# Reshaping a minibinder for arsenate reductase

The target is arsenate reductase from Actinomycetes.

Target sequence: MTTVLHNKACSTSRAALETASDVGVDVEIHDYLKQPLSAEQLRELIGKLEDPVTDLVRRDPYFKSLGLSDADVQSEDQVIALLVEHPRLMQRPVLVKGDRAIIGRPKDRVAPFLAD

Starting minibinder, 77 residues: EEEVEEFLEEVTDLMEEVEEEGEVDEEEARQLVRRFRYFERNGIKDPELRRIFRFYYREFRQFVRRNRSLRRYFRNQ

Folding the sequences together gives this model.
Amino acid sequence: MTTVLHNKACSTSRAALETASDVGVDVEIHDYLKQPLSAEQLRELIGKLEDPVTDLVRRDPYFKSLGLSDADVQSEDQVIALLVEHPRLMQRPVLVKGDRAIIGRPKDRVAPFLAD
Amino acid sequence: EEEVEEFLEEVTDLMEEVEEEGEVDEEEARQLVRRFRYFERNGIKDPELRRIFRFYYREFRQFVRRNRSLRRYFRNQ
Repeated sequence: MTTVLHNKACSTSRAALETASDVGVDVEIHDYLKQPLSAEQLRELIGKLEDPVTDLVRRDPYFKSLGLSDADVQSEDQVIALLVEHPRLMQRPVLVKGDRAIIGRPKDRVAPFLAD
Repeated sequence: EEEVEEFLEEVTDLMEEVEEEGEVDEEEARQLVRRFRYFERNGIKDPELRRIFRFYYREFRQFVRRNRSLRRYFRNQ
């Protein structure tokens, strides 16, 4: 079973769901803004992640509006603390299957991950 | 409120698309500018969300100055 950590306002996140539909793979959709991940859930995700852990924190205007910089995002513990306090900082989509997880960016990473 | 939060996510999405593709859908640009002006004019009730909105608006203006494809939609649209 593949889970997609999803944000409906994000075109890349929506593209992951379209890809799953196109290749005929059922996915569980997790709206992480409505149901934020706990510290324990984030640790589990990070243990599966095939991308650098610091990529889970978005570096967009929201990040900057909080007064944060790259210096604040150097370790796994810092990433977890930021995402527990500010779920909107989470990079999206994130696809989780078994003991593996990826950030679905660029969009063409998604189909191979689903097929594997 | 949820409507403003969703709009701010759309702003981020557009900025990401421009950086990746170098172009933007004309209609998306027009709607985004209209939504910025709408929320600015009508106000935002939540003080924290209002502060975040103002920061986004400032960042967006700087982004537009750096990206000529967006400039026409912000100034006169």

All structures and outcomes here are computed predictions, and none has been measured in a lab.

## 1. E5L, E10M, T12S and V33G

Three of these swaps sit in the binder's helix 1, where E5 grazes target R88, E10 grazes target A9, and T12 rests on target D60 and hydrogen-bonds to it. V33, in helix 2, has no lasting contact with the target.

The mutant comes out ahead in the prediction and becomes the running best. L5 packs against target R88 and S12 keeps the hydrogen bond, while M10 and G33 make no stable contact. Binder E16 gains a salt bridge to target R58, and binder E9 loses one to target R88. Leucine may suit the arginine's hydrocarbon stem, but no single swap can take the credit.

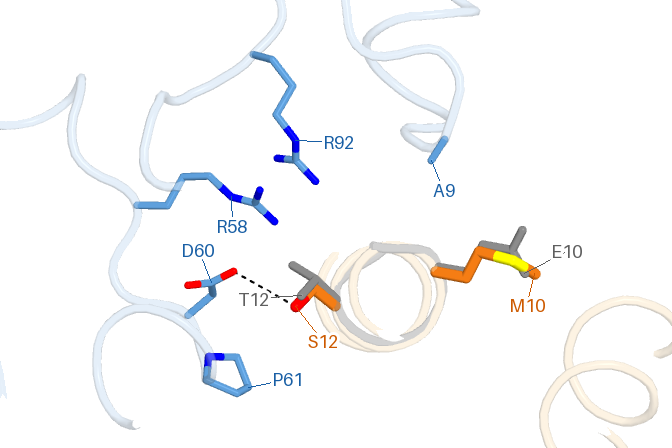
T12S and E10M near target A9, D60 and P61, with old side chains in gray, new ones in orange and target residues in blue. Only one of the repeated predictions is pictured each time, with dashes for its possible hydrogen bonds; some don't hold up in repeat predictions, and the text doesn't count them.

## 2. E9D

In helix 1, E9 lies against target N7 and A9 and forms salt bridges with target R58 and R92. Aspartate keeps the charge but is one carbon shorter.

Predicted affinity is higher, so E9D is carried forward. D9 pairs with target R58 and R88, hydrogen-bonds to target N7, and makes a backbone hydrogen bond with target R92. Binder D13 also picks up hydrogen bonds to target T12. The shorter acid probably fits this arginine cluster more neatly.

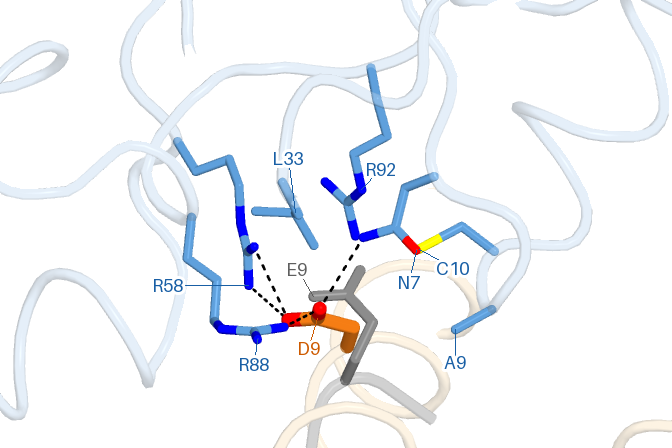
E9D among target N7, R58, R88 and R92.

## 3. E28D

The same shortening is applied in helix 2, where E28 hydrogen-bonds to target S11.

The mutant is about level by the score, and the running best stands. D28 only brushes that serine, which suggests the hydrogen bond is worth little.

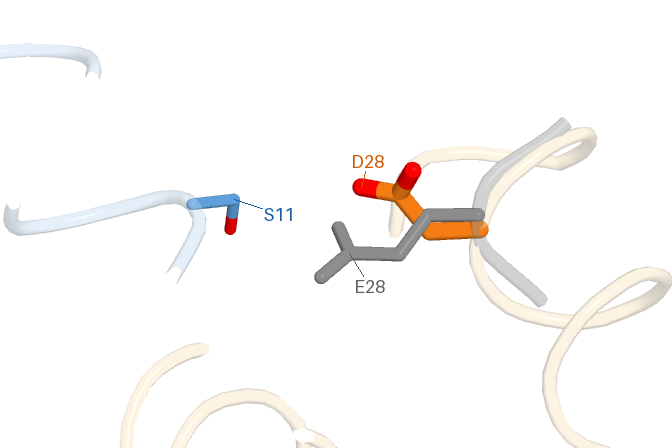
E28D beside target S11.

## 4. E16Q and E28D

E28D returns alongside a swap that neutralizes E16 in helix 1. That glutamate forms salt bridges with target R92 and R105 and hydrogen-bonds to target Q91, though it also sits near the like charge of target D60.

Predicted affinity is far lower, and both swaps are dropped. Q16 still leans on target R105 but loses the salt bridges and the hydrogen bond, while D28 pairs with target R14. Since E28D alone changes little, the missing charge at position 16 is the likely cause.

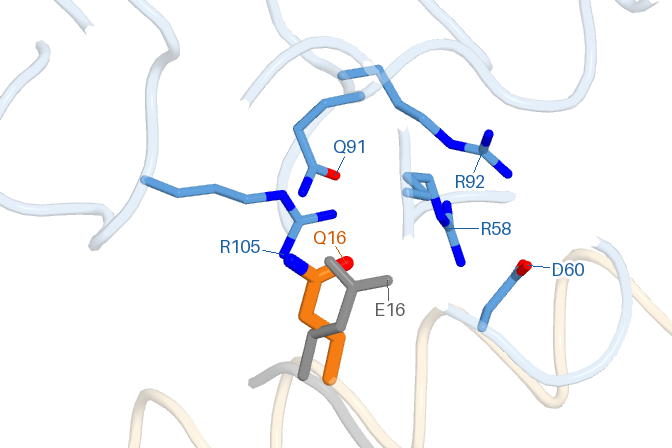
E16Q with target D60, Q91, R92 and R105.

## 5. E17T

Next along helix 1, E17 hydrogen-bonds to target S11 and forms a salt bridge with target K107.

The prediction hardly moves, so E17 stays. T17 gives up both partners and hydrogen-bonds to target T12. Either the new bond compensates or the old contacts contribute little.

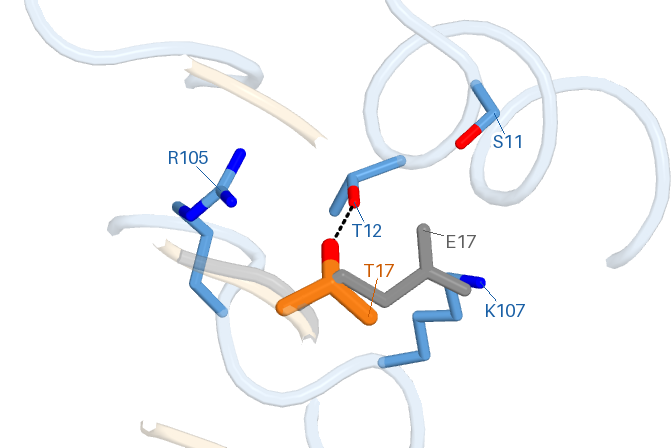
E17T near target S11, T12 and K107.

## 6. D13W, E16W, F55A and Y56I

In helix 1, D13 hydrogen-bonds to target S11 and T12 and pairs with target R105, while E16 bridges target R92 and R105. In helix 3, F55 covers target P61, K64 and S65, and Y56 lies on target P61 and Y62.

This mutant is far inferior by the score and is discarded. It cannot be placed reliably on the target, so there are no new contacts to read. Replacing two acids with bulky rings while removing two aromatics plausibly disrupts both patches.

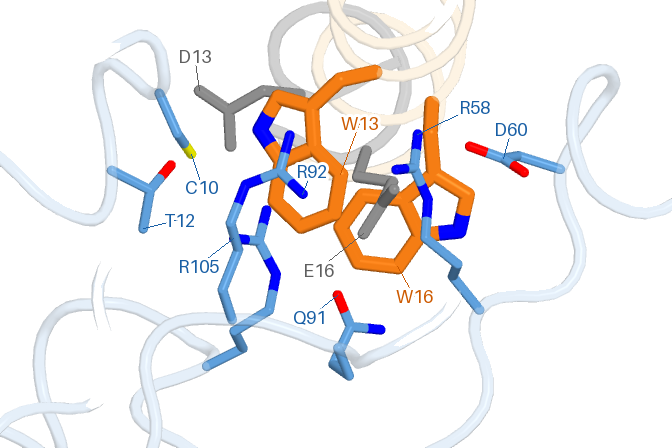
D13W and E16W with target C10, T12, R92 and R105.

## 7. E21P and F55Y

E21, in helix 1, hydrogen-bonds to the backbone of target K107. F55, which gains a hydroxyl here, sits against target P61, K64 and S65.

The pair comes out far behind in the prediction and is not kept. P21 has no lasting target contact, Y55 holds only target K64 and S65, and binder E20 loses its salt bridge to target R105. Proline may distort the helix, or the hydroxyl may fit poorly, and this mutant cannot separate the two.

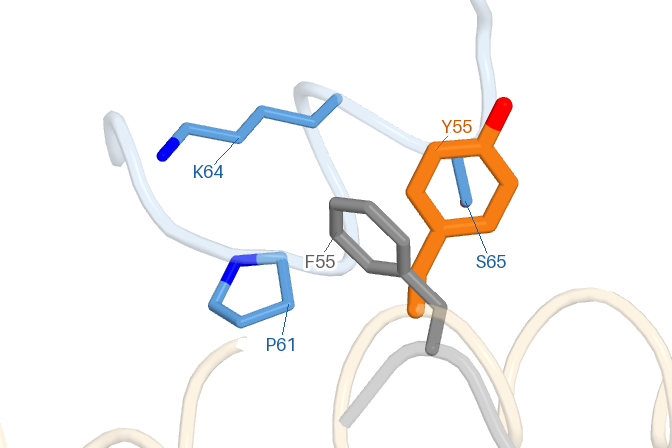
F55Y beside target P61, K64 and S65.

## 8. E20Y and F55E

E20, in helix 1, lies along target R105 and pairs with its charge. The second swap puts an acid where F55 meets target P61, K64 and S65.

Predicted affinity is much lower, leaving the running best unchanged. Y20 packs against target R105 and P106 without a salt bridge, and E55 only skims target P61 and K64. Lost packing at position 55 is a plausible cause, although either swap could contribute.

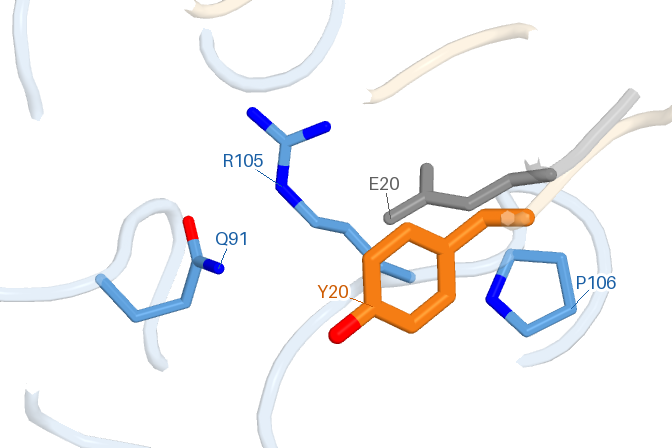
E20Y near target Q91, R105 and P106.

## 9. Y38H

Y38 belongs to the binder's helix 2 and makes no regular contact with the target.

The result is roughly a tie by the score, and tyrosine remains. H38 does not engage the target either, which probably explains the indifference.

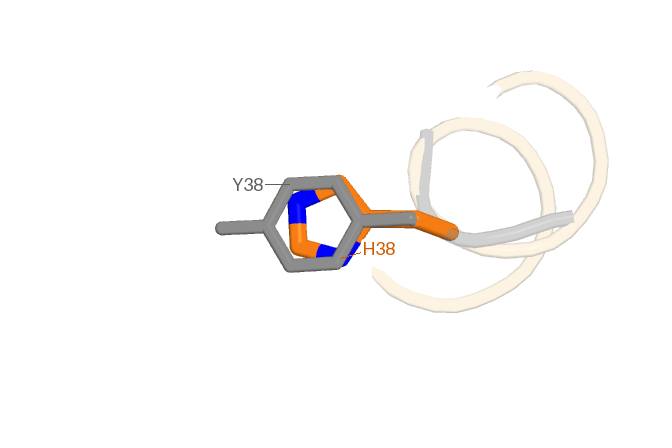
Y38H, with no target residue close enough to show.

## 10. L8F and Y57R

Neither L8 in helix 1 nor Y57 in helix 3 has a stable partner on the target.

The mutant is superior by the score, and both swaps join the running best. F8 and R57 also stay off the interface, and the only gain is binder E6 settling against target A9. The contacts do not really explain this result.

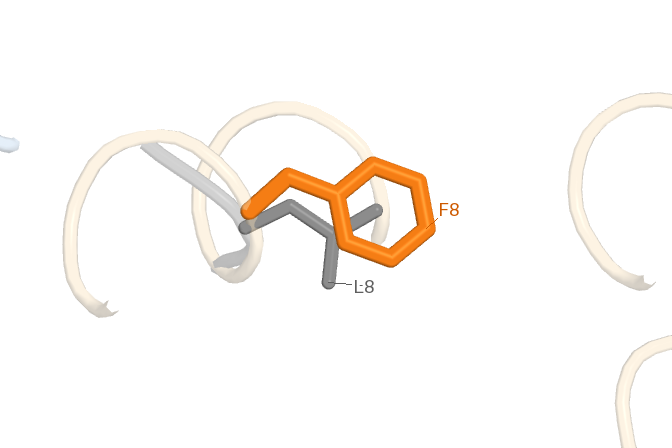
L8F, with no target residue in drawing range.

## 11. D9Y and M15V

Both positions are in helix 1. D9 forms salt bridges with target R58 and R88 and hydrogen bonds with target N7 and R92, while M15 rests on target P61.

The mutant falls far behind in the prediction and is set aside. Y9 packs against target A9, L33 and R88 but loses the polar network, and V15 no longer reaches the proline. Binder E2 and L5 also let go of target R88. Packing seems a poor substitute for charge here, though M15V may share the blame.

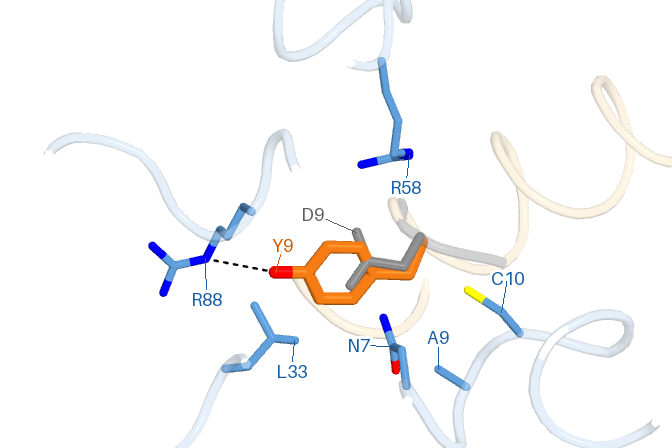
D9Y among target A9, L33, R58 and R88.

## 12. V11A and R68P

V11 lies in helix 1 and R68 in helix 4, and neither touches the target consistently.

Predicted affinity is higher, making this the new running best. A11 and P68 have no stable target contacts of their own. Elsewhere, binder E21 now meets target P106, and binder E28 trades its hydrogen bond to target S11 for packing there and a salt bridge to target R14. Binder E2 and M10 lose contacts. Any benefit is presumably indirect, perhaps a small shift in how the helices sit.

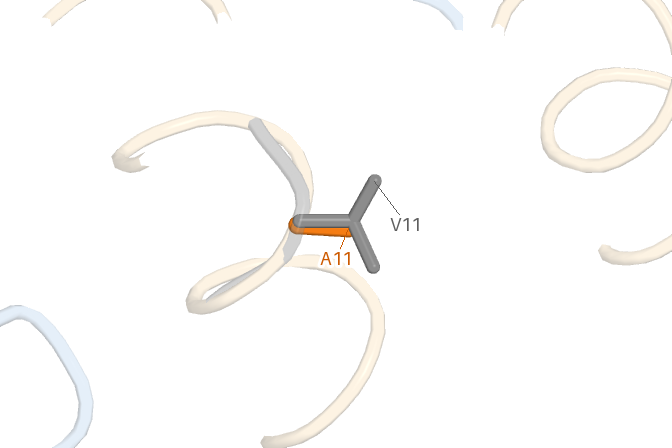
V11A, with no target residue near enough to appear.

## 13. E28D and N67F

E28 now rests on target S11 and pairs with target R14. N67 sits in a binder loop without a target partner.

Predicted affinity is essentially unchanged, and neither swap is kept. D28 retains the salt bridge and hydrogen-bonds to the serine, while F67 finds no partner. Either acid appears to serve at position 28.

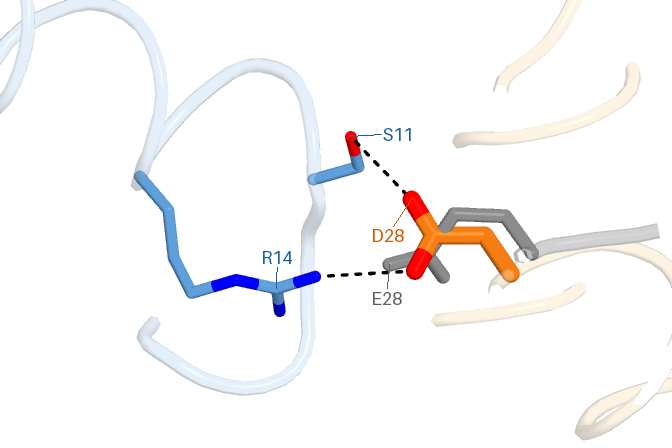
E28D with target S11 and R14.

## 14. E20F

This swap puts a nonpolar ring in place of E20, which packs against target R105 and forms a salt bridge with it.

The mutant comes out about even in the prediction, so E20 stays. F20 lies against target R105 and P106, as Y20 does in mutant 8, and several nearby hydrogen bonds rearrange. Ring packing may offset the lost charge, which points to F55E as the likelier problem in that earlier pair.

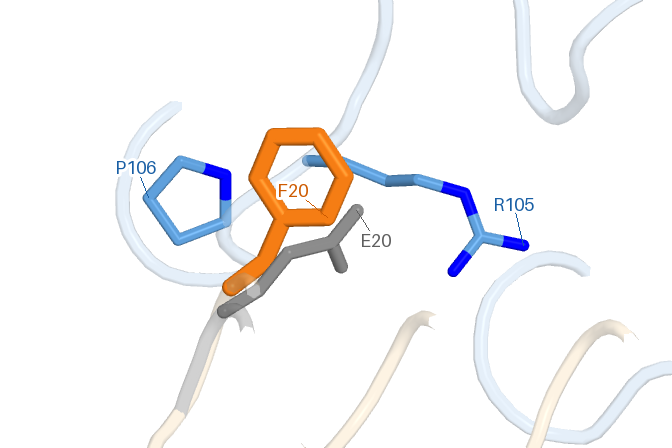
E20F beside target R105 and P106.

## 15. S12K and I52V

S12, in helix 1, sits against target D60 and hydrogen-bonds to it. I52, in helix 3, touches target Y62 and S65.

By the score this mutant is far inferior, and it is dropped. No trustworthy binding arrangement emerges. Lysine could in principle pair with target D60, but it may be too long and be repelled by target R58 and R92. The smaller valine may also cost packing.

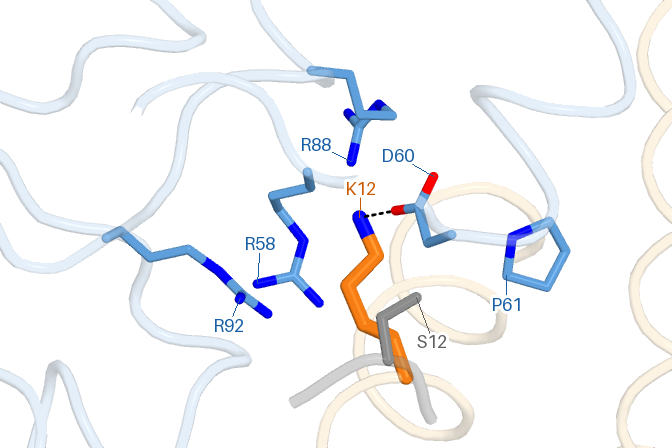
S12K near target R58, D60, P61 and R92.

## 16. E1N and F74G

E1 and F74 lie in loops near the binder's two ends, with no persistent target contact.

Predicted affinity stays about the same, and the running best holds. Neither new residue engages the target. Binder E28 loses its contacts with target S11 and R14, another hint that they matter little.

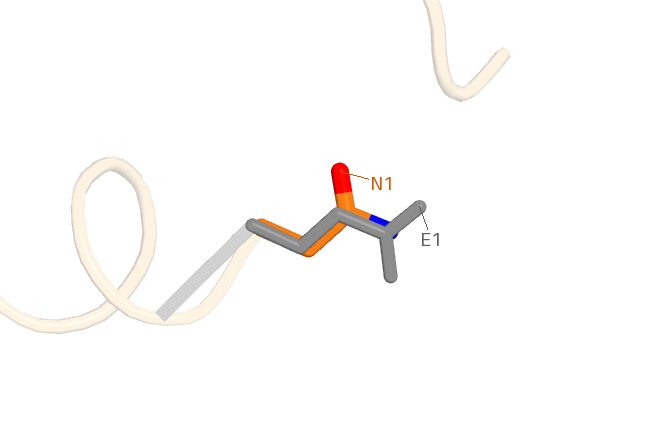
E1N, with no target residue close enough to draw.

## What this target wants from a binder

The overall best is mutant 12, which carries E5L, L8F, E9D, E10M, V11A, T12S, V33G, Y57R and R68P. It comes out far ahead of the starting design in the prediction, and its interface is modelled with confidence.

Final sequence: EEEVLEFFDMASDLMEEVEEEGEVDEEEARQLGRRFRYFERNGIKDPELRRIFRFYRREFRQFVRRNPSLRRYFRNQ

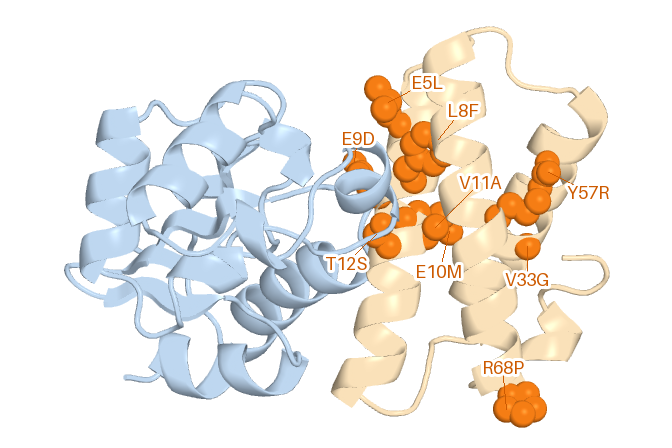
The final complex, with the target in pale blue, the binder in pale orange and side chains that differ from the start as orange spheres.

The predictions favor an acidic face on helix 1, set against the target's arginines. The clearest evidence is for aspartate over glutamate at position 9, by target R58 and R88, and glutamate over glutamine at 16, by target R92 and R105. Binder D13 hydrogen-bonds to target S11 and T12, a small hydroxyl side chain at 12 meets target D60, and leucine at 5 lies on target R88, though none of these is tested alone.

They also favor keeping hydrophobic and aromatic side chains over target P61, Y62, K64 and S65, supplied by binder M15, I52, F55 and Y56. Every mutant that alters this group falls far behind in the prediction, although each carries another swap too.

The edges look more forgiving, accepting threonine at 17, phenylalanine at 20 and either acid at 28. The predictions argue against removing the central acids and, less certainly, against lysine at 12, proline at 21 and smaller or charged replacements in the hydrophobic patch.